A leucine one place from the end of the chain marks the binding site on this target, an SH3 domain-containing protein from Streptomyces. Its greasy side chain belongs to a surface otherwise rich in charged and polar groups, against which a helical minibinder of 92 residues was modelled. Every structure and every effect on binding described here was calculated, and none was measured.

Target sequence: MRKKVMGALSVVALAGLAFSSTPAVAAATAPSGDVSVSATCARGEKVKARESVKIRKTKSISGTALGLFPKGKTACSLKNEKAKWYDSKCGQGSDQFDYINYRGTKGWVPTTCIVLD

Starting binder: LKEQFQNIKNRFEFYQEQNKKGGFNMKKEQKRVLLKMIRRLRRLAKEYGKEEAEAAIKKAEELVEQGSDDEVEFFYSSFEKLLKFLFKLLFN

Backbone model:
Amino acid sequence: MRKKVMGALSVVALAGLAFSSTPAVAAATAPSGDVSVSATCARGEKVKARESVKIRKTKSISGTALGLFPKGKTACSLKNEKAKWYDSKCGQGSDQFDYINYRGTKGWVPTTCIVLD
Amino acid sequence: LKEQFQNIKNRFEFYQEQNKKGGFNMKKEQKRVLLKMIRRLRRLAKEYGKEEAEAAIKKAEELVEQGSDDEVEFFYSSFEKLLKFLFKLLFN
Repeated sequence: MRKKVMGALSVVALAGLAFSSTPAVAAATAPSGDVSVSATCARGEKVKARESVKIRKTKSISGTALGLFPKGKTACSLKNEKAKWYDSKCGQGSDQFDYINYRGTKGWVPTTCIVLD
Repeated sequence: LKEQFQNIKNRFEFYQEQNKKGGFNMKKEQKRVLLKMIRRLRRLAKEYGKEEAEAAIKKAEELVEQGSDDEVEFFYSSFEKLLKFLFKLLFN
């Protein structure tokens, strides 16, 4: 075959090493809003809104709205459960809903309206 | 443990179904989402002290990370089998 054996020599001394172990400093990730979404979501999943969607009190596409989860923003999804099927929300149908915490507002959004971030 | 495992299973089913409907157009995005689910499952196994399960999940994670985007269907099939095995192990 061609001389592909040459490609095997990528001994890039990059290896990053243990040394990088000291950088905890650079991670002065004070619990600020920017980083805390990841920190506060340790037991959940970080999600991003595909479209602006209401955060609701119940697992439904209608009913009492508690707030708004704006397109492009992220939140922590604490759990996801099945409920009544909906034919189309954010372009697709499903029976799944996510219980999110967006800036202190907790409630349900259709899973079709979010994506794992 | 049981509720959290069910949550991961539900999310996997959601994306598996969305893939069939053409919800994701790019295999790269399907792979990215799968990795998120695998990593969540690994964290869950670690949290509950399931060392053998965590090691198996870590190997699956590494395989998917290093694989091509074109192998995404294979990775989804493999992860489905892993979930079934783990479910029997944990709750059987």

The leucine, target Leu116, lay against binder Arg11, Tyr15 and Lys36. The binder's first helix also ran past target Asn80, Gln96 and Thr111, while its second helix faced target Arg43 and Glu45. Each variant was made from the running best and compared with it, and all mutations were in the binder.

## Variant 1: position 40

Arg40Val, in the second helix, was computed to be unfavorable. The arginine had formed a salt bridge with target Glu45 and a hydrogen bond to the backbone of target Arg43. Valine, short and uncharged, could only rest against Glu45. The binder shifted and made new contacts through its first helix, but these apparently did not compensate, and the starting design remained the running best.

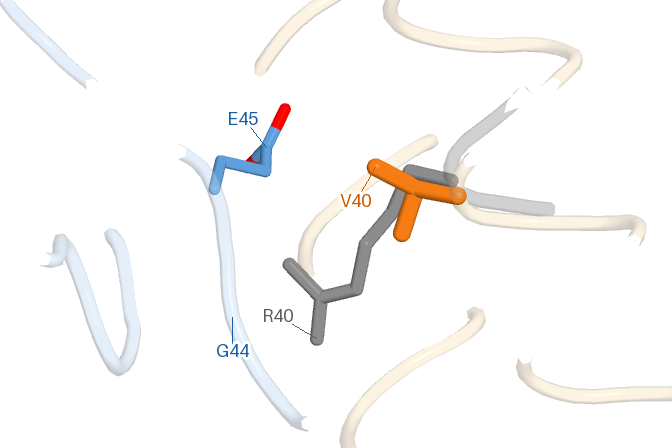
Arg40Val beside target Gly44 and Glu45, with the old side chain in gray, the new one in orange and target residues in blue. Here and below, any dashes link polar atoms that lie close in one sampled model; some don't hold up in repeat predictions, and the text doesn't count them.

## Variant 2: positions 11, 14, 36 and 40

Arg11Tyr, Phe14Tyr, Lys36Glu and Arg40Tyr together were expected to hurt greatly. No reliable pose emerged, so only the original contacts offer clues. Arg11, in the first helix, had paired with target Glu45 and Asp98, and Arg40 with Glu45. Tyrosines cannot form those salt bridges, and Glu36 brought an acid to a position that had touched target Asp117. Poorer charge matching was a plausible cause.

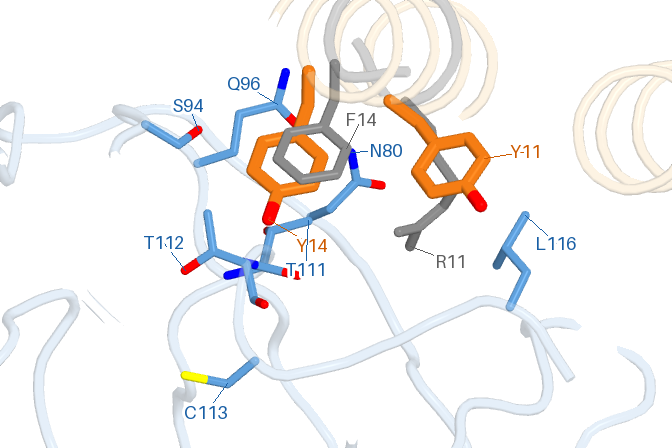
Arg11Tyr and Phe14Tyr laid onto the earlier pose, near target Asn80, Gln96, Thr111 and Leu116.

## Variant 3: positions 4, 10, 11 and 40

A variant carrying Gln4Ser, Asn10Ser, Arg11Glu and Arg40Thr was predicted to bind far more weakly, and its placement was uncertain. Both arginines facing target Glu45 were gone, and the glutamate at position 11 would presumably repel the acids its predecessor had attracted. The serines in the first helix could not be judged separately.

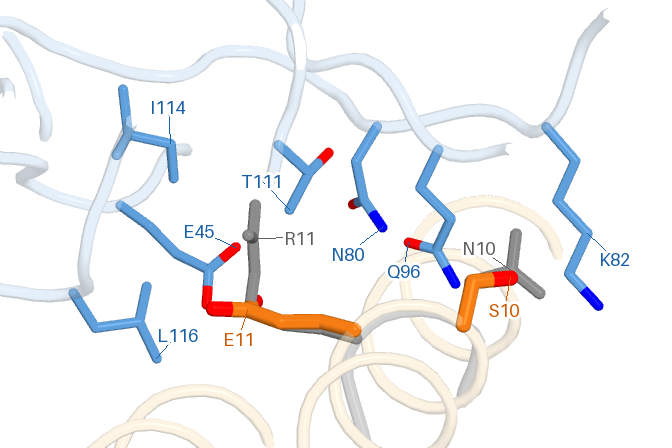
Arg11Glu and Asn10Ser laid onto the earlier pose, near target Glu45, Asn80, Lys82 and Gln96.

## Variant 4: position 4

Gln4Glu, near the start of the first helix, was expected to help. Glutamine had only grazed target Arg43, whereas glutamate, similar in shape but negatively charged, formed a salt bridge with it. That pairing probably outweighed the contact between binder Phe14 and target Gln96 that was lost as the pose adjusted. This variant became the running best.

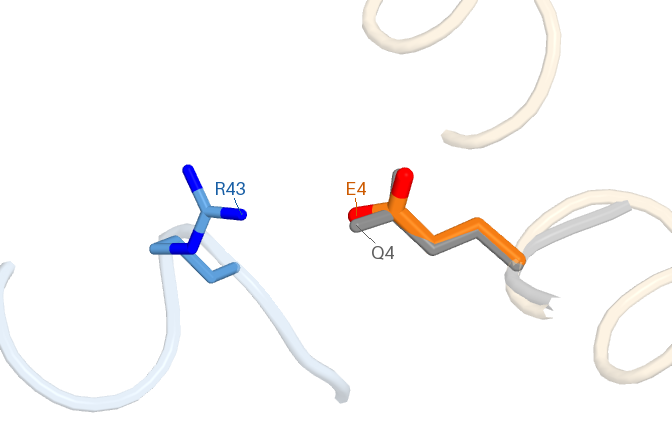
Gln4Glu beside target Arg43.

## Variant 5: position 40

Arg40Val, now in the design carrying Glu4, was computed to be strongly unfavorable. Valine again touched target Glu45 without replacing the salt bridge. This time the shifted binder also lost contacts from Asn7 and Arg11 to target Asn80, along with the pairing of binder Glu47 and target Arg43. Arg40 seemed to help hold both helices in place.

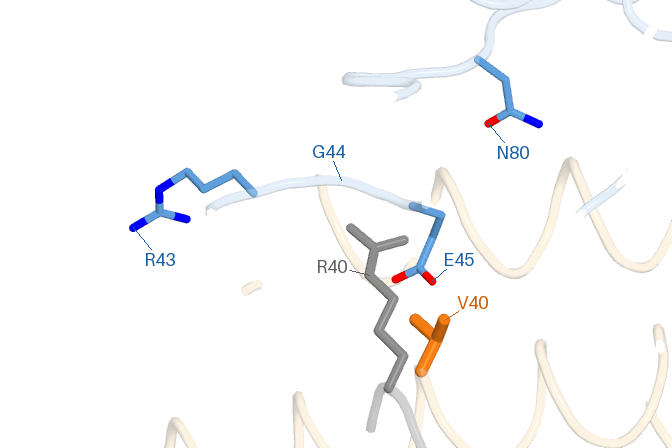
Arg40Val among target Arg43, Gly44, Glu45 and Asn80.

## Variant 6: positions 14, 32, 53 and 75

Combining Phe14Trp, Arg32Ser, Ala53Arg and Phe75Leu was expected to hurt considerably. Tryptophan kept the phenylalanine's contacts with target Thr111 and Thr112, reached Gln96 and hydrogen-bonded to Ser94, but binder Asn10 and Arg11 lost contacts as the pose moved. Ser32, in the second helix, gave up a hydrogen bond to the backbone of target Leu116. Positions 53 and 75, in the third and fourth helices, had no lasting target contact. Either the larger ring or a disturbed binder fold could have been responsible.

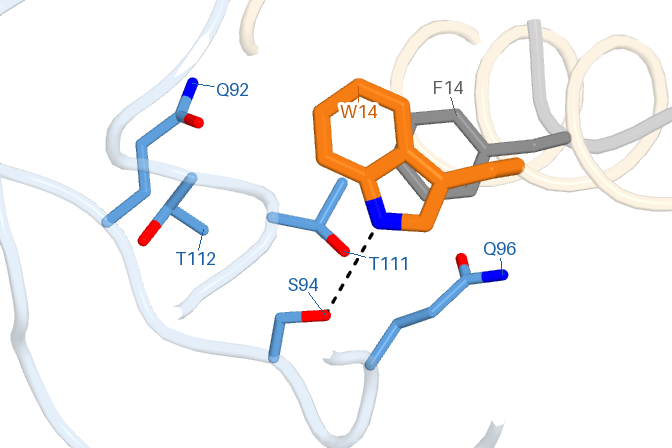
Phe14Trp near target Ser94, Gln96, Thr111 and Thr112.

## Variant 7: positions 46, 51, 52 and 74

With Lys46Leu, Glu51Trp, Glu52Met and Phe74Met, the binder was predicted to bind much more weakly. These positions, spread over the second, third and fourth helices, made no persistent contact with the target before or after mutation. The pose moved, but the contacts did not explain the result.

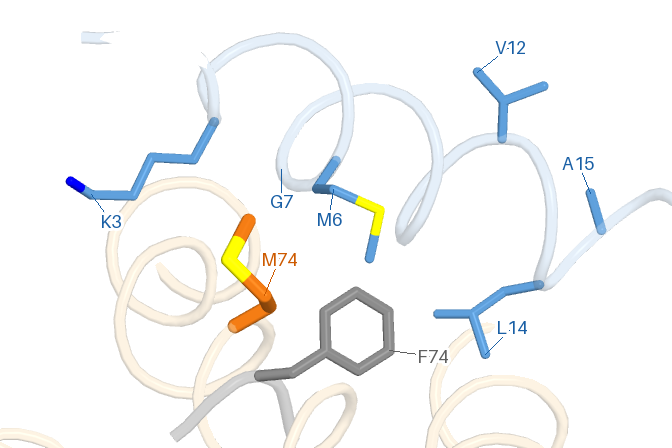
Phe74Met with target Lys3, Met6, Val12 and Leu14.

## Variant 8: position 21

Lys21Arg, at the far end of the first helix, was computed to be unfavorable. Lysine had brushed target Gln92 and Gly93, while arginine settled against target Trp85 and binder Phe14 regained target Gln96. Arginine often sits well on an aromatic ring, so these contacts gave no clear reason for the decline.

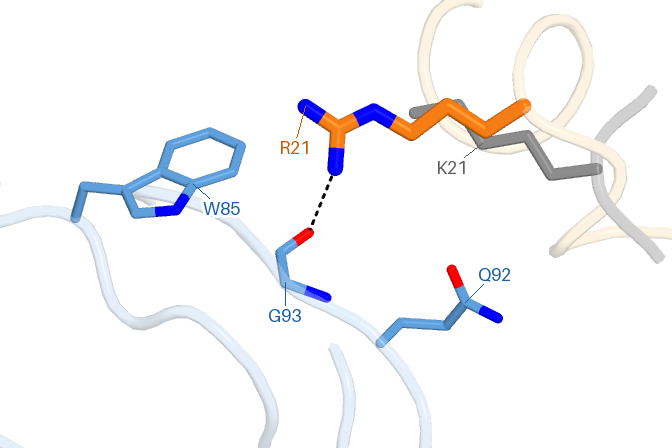
Lys21Arg near target Trp85, Gln92 and Gly93.

## Variant 9: position 11

The single mutation Arg11Ile was expected to hurt severely. Isoleucine still lay against target Glu45, Asn80 and Leu116, but the salt bridges to Glu45 and Asp98 vanished and neighboring contacts rearranged. Filling the space was evidently insufficient. Arginine probably suited this spot because its hydrocarbon stem could lie along the leucine while its charged tip served the acids.

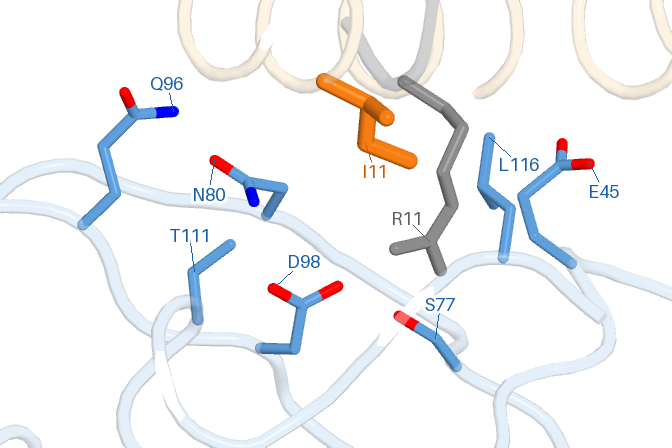
Arg11Ile among target Glu45, Asn80, Asp98 and Leu116.

## Variant 10: positions 18, 21, 25 and 60

Together, Gln18Met, Lys21Arg, Asn25Leu and Ala60Val were predicted to make the design bind more tightly. Met18, in the first helix, lay against target Gln92, which glutamine had scarcely reached. Arg21 now hydrogen-bonded to that residue and to the backbone of target Gly93. Leu25, in the following loop, lightly touched target Val115, and Val60, in the third helix, made no lasting contact. In the new pose, binder Phe24 also settled onto target Arg50 and Gln92.

Since Lys21Arg alone had been expected to hurt, its value apparently depended on its neighbors, and no single mutation could be credited. All four were carried into the new running best.

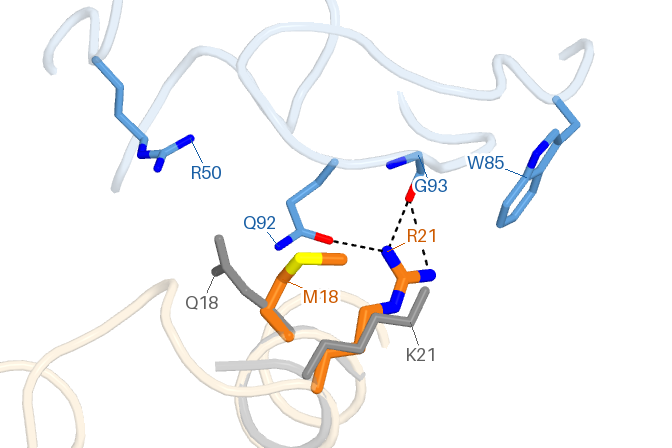
Lys21Arg and Gln18Met near target Arg50, Trp85, Gln92 and Gly93.

## Variant 11: position 32

Arg32Ile was computed to be essentially neutral. The arginine's hydrogen bond from the second helix to the backbone of target Leu116 disappeared, and isoleucine made no contact in its place. That bond seemed dispensable, perhaps because water could satisfy the same backbone group. The running best kept Arg32.

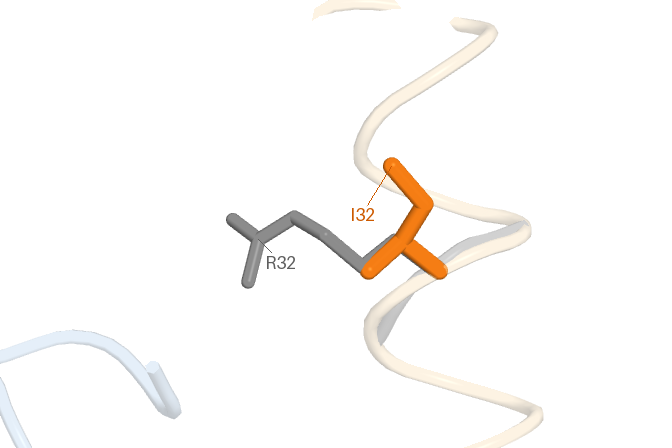
Arg32Ile, with no target residue close enough to be drawn.

## Variant 12: positions 3, 15, 32 and 37

The set Glu3Asn, Tyr15Ala, Arg32Asn and Met37Val was expected to hurt badly. Asn3 removed a like-charge encounter with target Glu81, but Ala15, also in the first helix, lost the tyrosine's packing on target Val115 and Leu116 and its hydrogen bond to the Leu116 backbone. In the second helix, Asn32 and Val37 no longer reached that leucine. Given the tolerance seen at position 32, the missing tyrosine was the likeliest cause, though it was not tested alone.

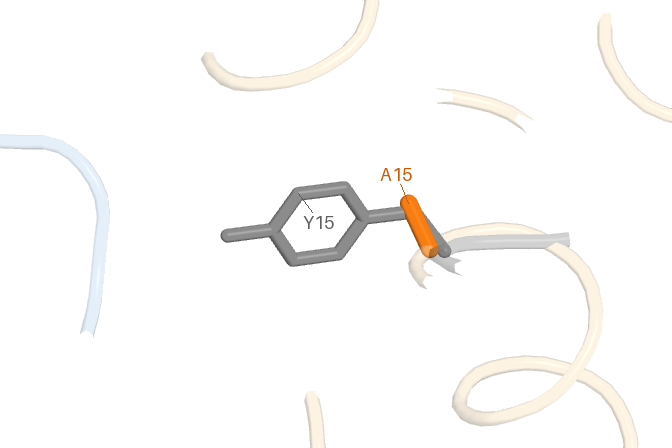
Tyr15Ala, with no target residue near enough to be shown.

## Variant 13: positions 11, 18, 24 and 32

Much weaker binding was predicted for Arg11Lys, Met18Ile, Phe24Ile and Arg32Glu. Lys11 kept the salt bridge to target Asp98 but lost Glu45 and Leu116, suggesting that its compact amine could not span the acids as arginine's broad tip had. Ile18 still touched target Gln92, while Ile24, in the loop, lost target Thr112 and Glu32 made no contact. The shifted pose also cost polar contacts elsewhere, so lysine could not be singled out.

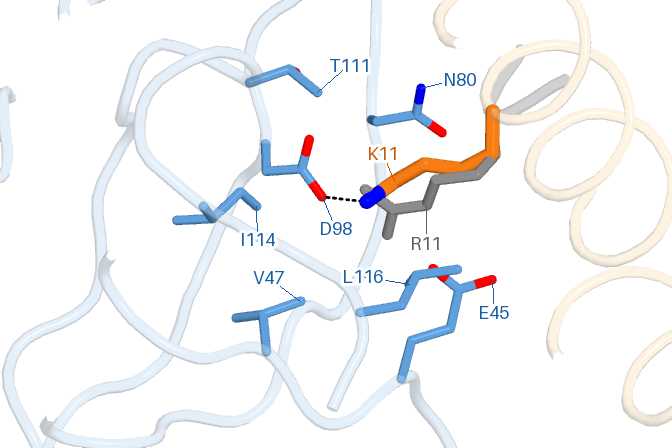
Arg11Lys among target Glu45, Asn80, Asp98 and Leu116.

## Variant 14: position 14

On its own, Phe14His in the first helix was computed to be highly unfavorable. Histidine stayed against target Thr111 and Thr112 but lost Gln96. As the binder moved, Asn7 and Arg11 lost contacts with target Asn80, and Arg21 its hydrogen bond to target Gln92. A smaller, more polar ring was probably a poor match for the threonine methyl groups.

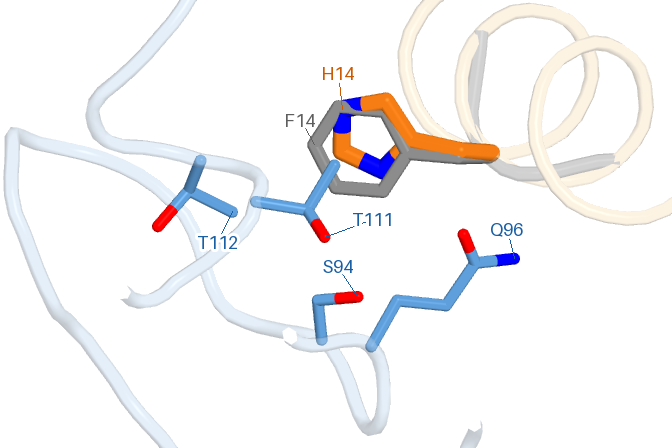
Phe14His near target Ser94, Gln96, Thr111 and Thr112.

## Variant 15: positions 11, 14, 24 and 40

Arg11Gln, Phe14His, Phe24Asn and Arg40Pro were predicted to weaken binding greatly, and yielded no trustworthy complex. The variant lacked both arginines that had paired with target Glu45 and both phenylalanines that had covered target Thr112. Proline, which has no backbone amide hydrogen, may also have disrupted the second helix.

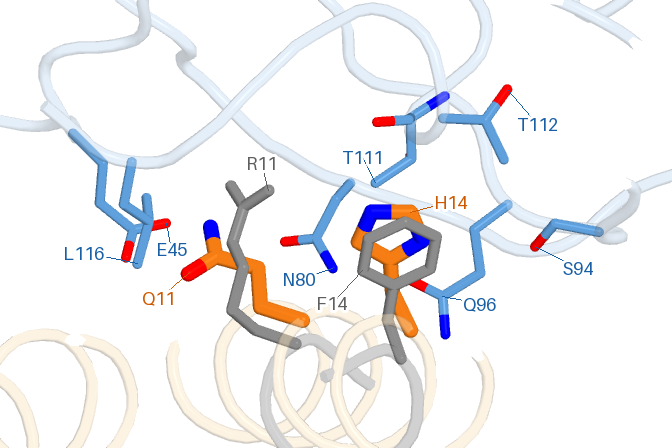
Phe14His and Arg11Gln laid onto the earlier pose, near target Glu45, Asn80, Thr111 and Thr112.

## Variant 16: positions 15, 21, 33 and 36

The combination of Tyr15Trp, Arg21Leu, Val33Leu and Lys36Ile was computed to be very unfavorable, with no dependable pose. Tyr15, and Val33 and Lys36 of the second helix, had all enclosed target Leu116, so bulkier or branched replacements may have crowded it. Leu21, meanwhile, could not supply the side-chain hydrogen bonds to target Gln92 and Gly93.

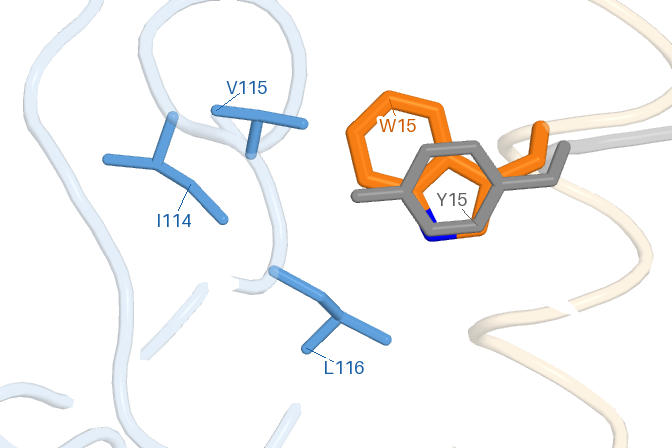
Tyr15Trp laid onto the earlier pose, beside target Ile114, Val115 and Leu116.

## Variant 17: position 14

Phe14Tyr was expected to hurt. Tyrosine retained the packing on target Gln96, Thr111 and Thr112, but its hydroxyl gained no hydrogen bond, and binder Phe24 slipped off Thr112. The decline was milder than with histidine, consistent with a preference for a nonpolar ring of phenylalanine's size.

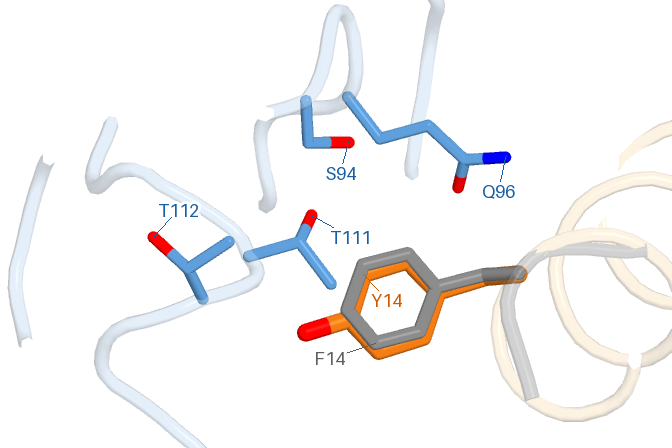
Phe14Tyr near target Ser94, Gln96, Thr111 and Thr112.

## Variant 18: positions 14, 21, 24 and 32

A design with Phe14Asn, Arg21Lys, Phe24Lys and Arg32Glu was predicted to bind far more weakly and could not be placed with confidence. Polar side chains replaced both rings over target Thr112, and Lys24 put a positive charge where phenylalanine had met target Arg50. These changes plausibly mattered more than those at positions 21 and 32, although their effects were not separated.

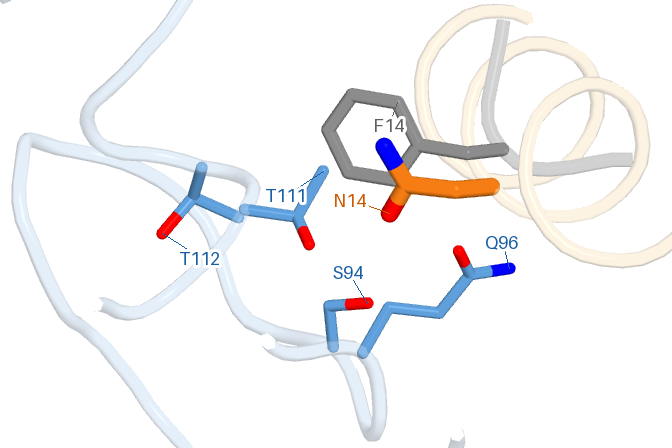
Phe14Asn laid onto the earlier pose, near target Ser94, Gln96, Thr111 and Thr112.

## Variant 19: positions 7, 10, 15 and 40

Asn7Val, Asn10Leu, Tyr15Phe and Arg40Lys were together expected to hurt substantially. In the first helix, Val7 lost the hydrogen bonds to target Asn80 and the contact with Lys79. Leu10 kept its backbone bond to target Gln96 and leaned on Lys82, whose salt bridge with binder Glu13 broke. Phe15 still touched target Leu116 but lacked the hydroxyl for its backbone. Because Lys40 preserved the salt bridge to target Glu45, the polar losses along the first helix seemed the better explanation.

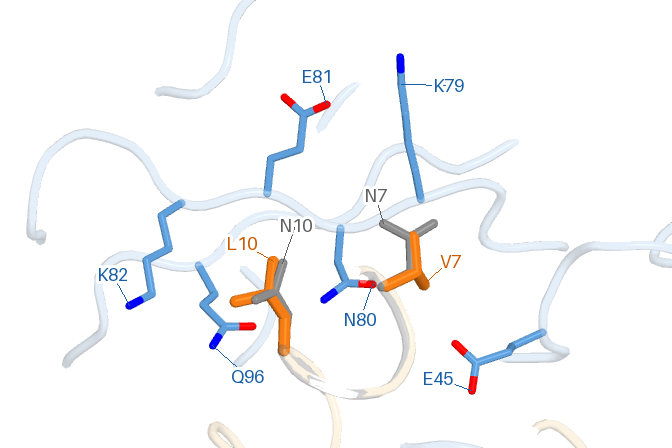
Asn10Leu and Asn7Val near target Lys79, Asn80, Lys82 and Gln96.

## What the target favored

The overall best was variant 10, carrying Gln4Glu, Gln18Met, Lys21Arg, Asn25Leu and Ala60Val. It was predicted to bind far more tightly than the starting design, and its interface was modelled with confidence.

Final binder: LKEEFQNIKNRFEFYQEMNKRGGFLMKKEQKRVLLKMIRRLRRLAKEYGKEEAEAAIKKVEELVEQGSDDEVEFFYSSFEKLLKFLFKLLFN

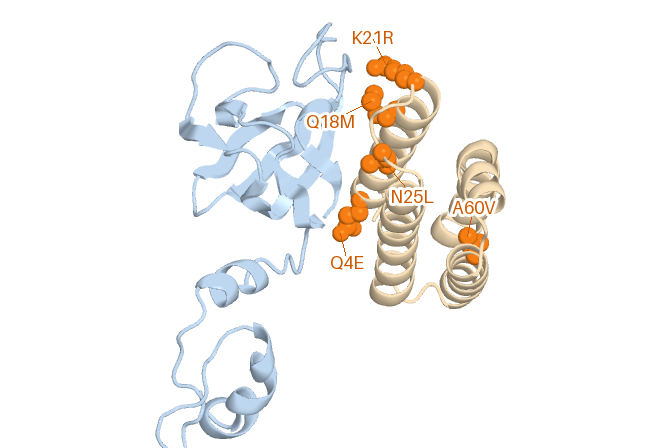
The final complex, with the target in pale blue, the binder in pale orange and side chains that differ from the start as orange spheres.

The predictions most clearly favored arginine at binder position 11, spanning target Glu45 and Asp98, a long basic side chain at 40, also facing Glu45, and phenylalanine at 14, over target Thr111 and Thr112. Glutamate at 4 was favored near target Arg43, although that salt bridge was not among the final design's main contacts.

Combined mutations gave less direct support for Tyr15 against target Leu116, Asn7 beside target Asn80, and Met18, Arg21 and Phe24 working together around target Gln92. Position 32 tolerated isoleucine. The predictions argued against removing the positive charge at 11 or 40, making the ring at 14 more polar, and assuming that mutations away from the interface were harmless.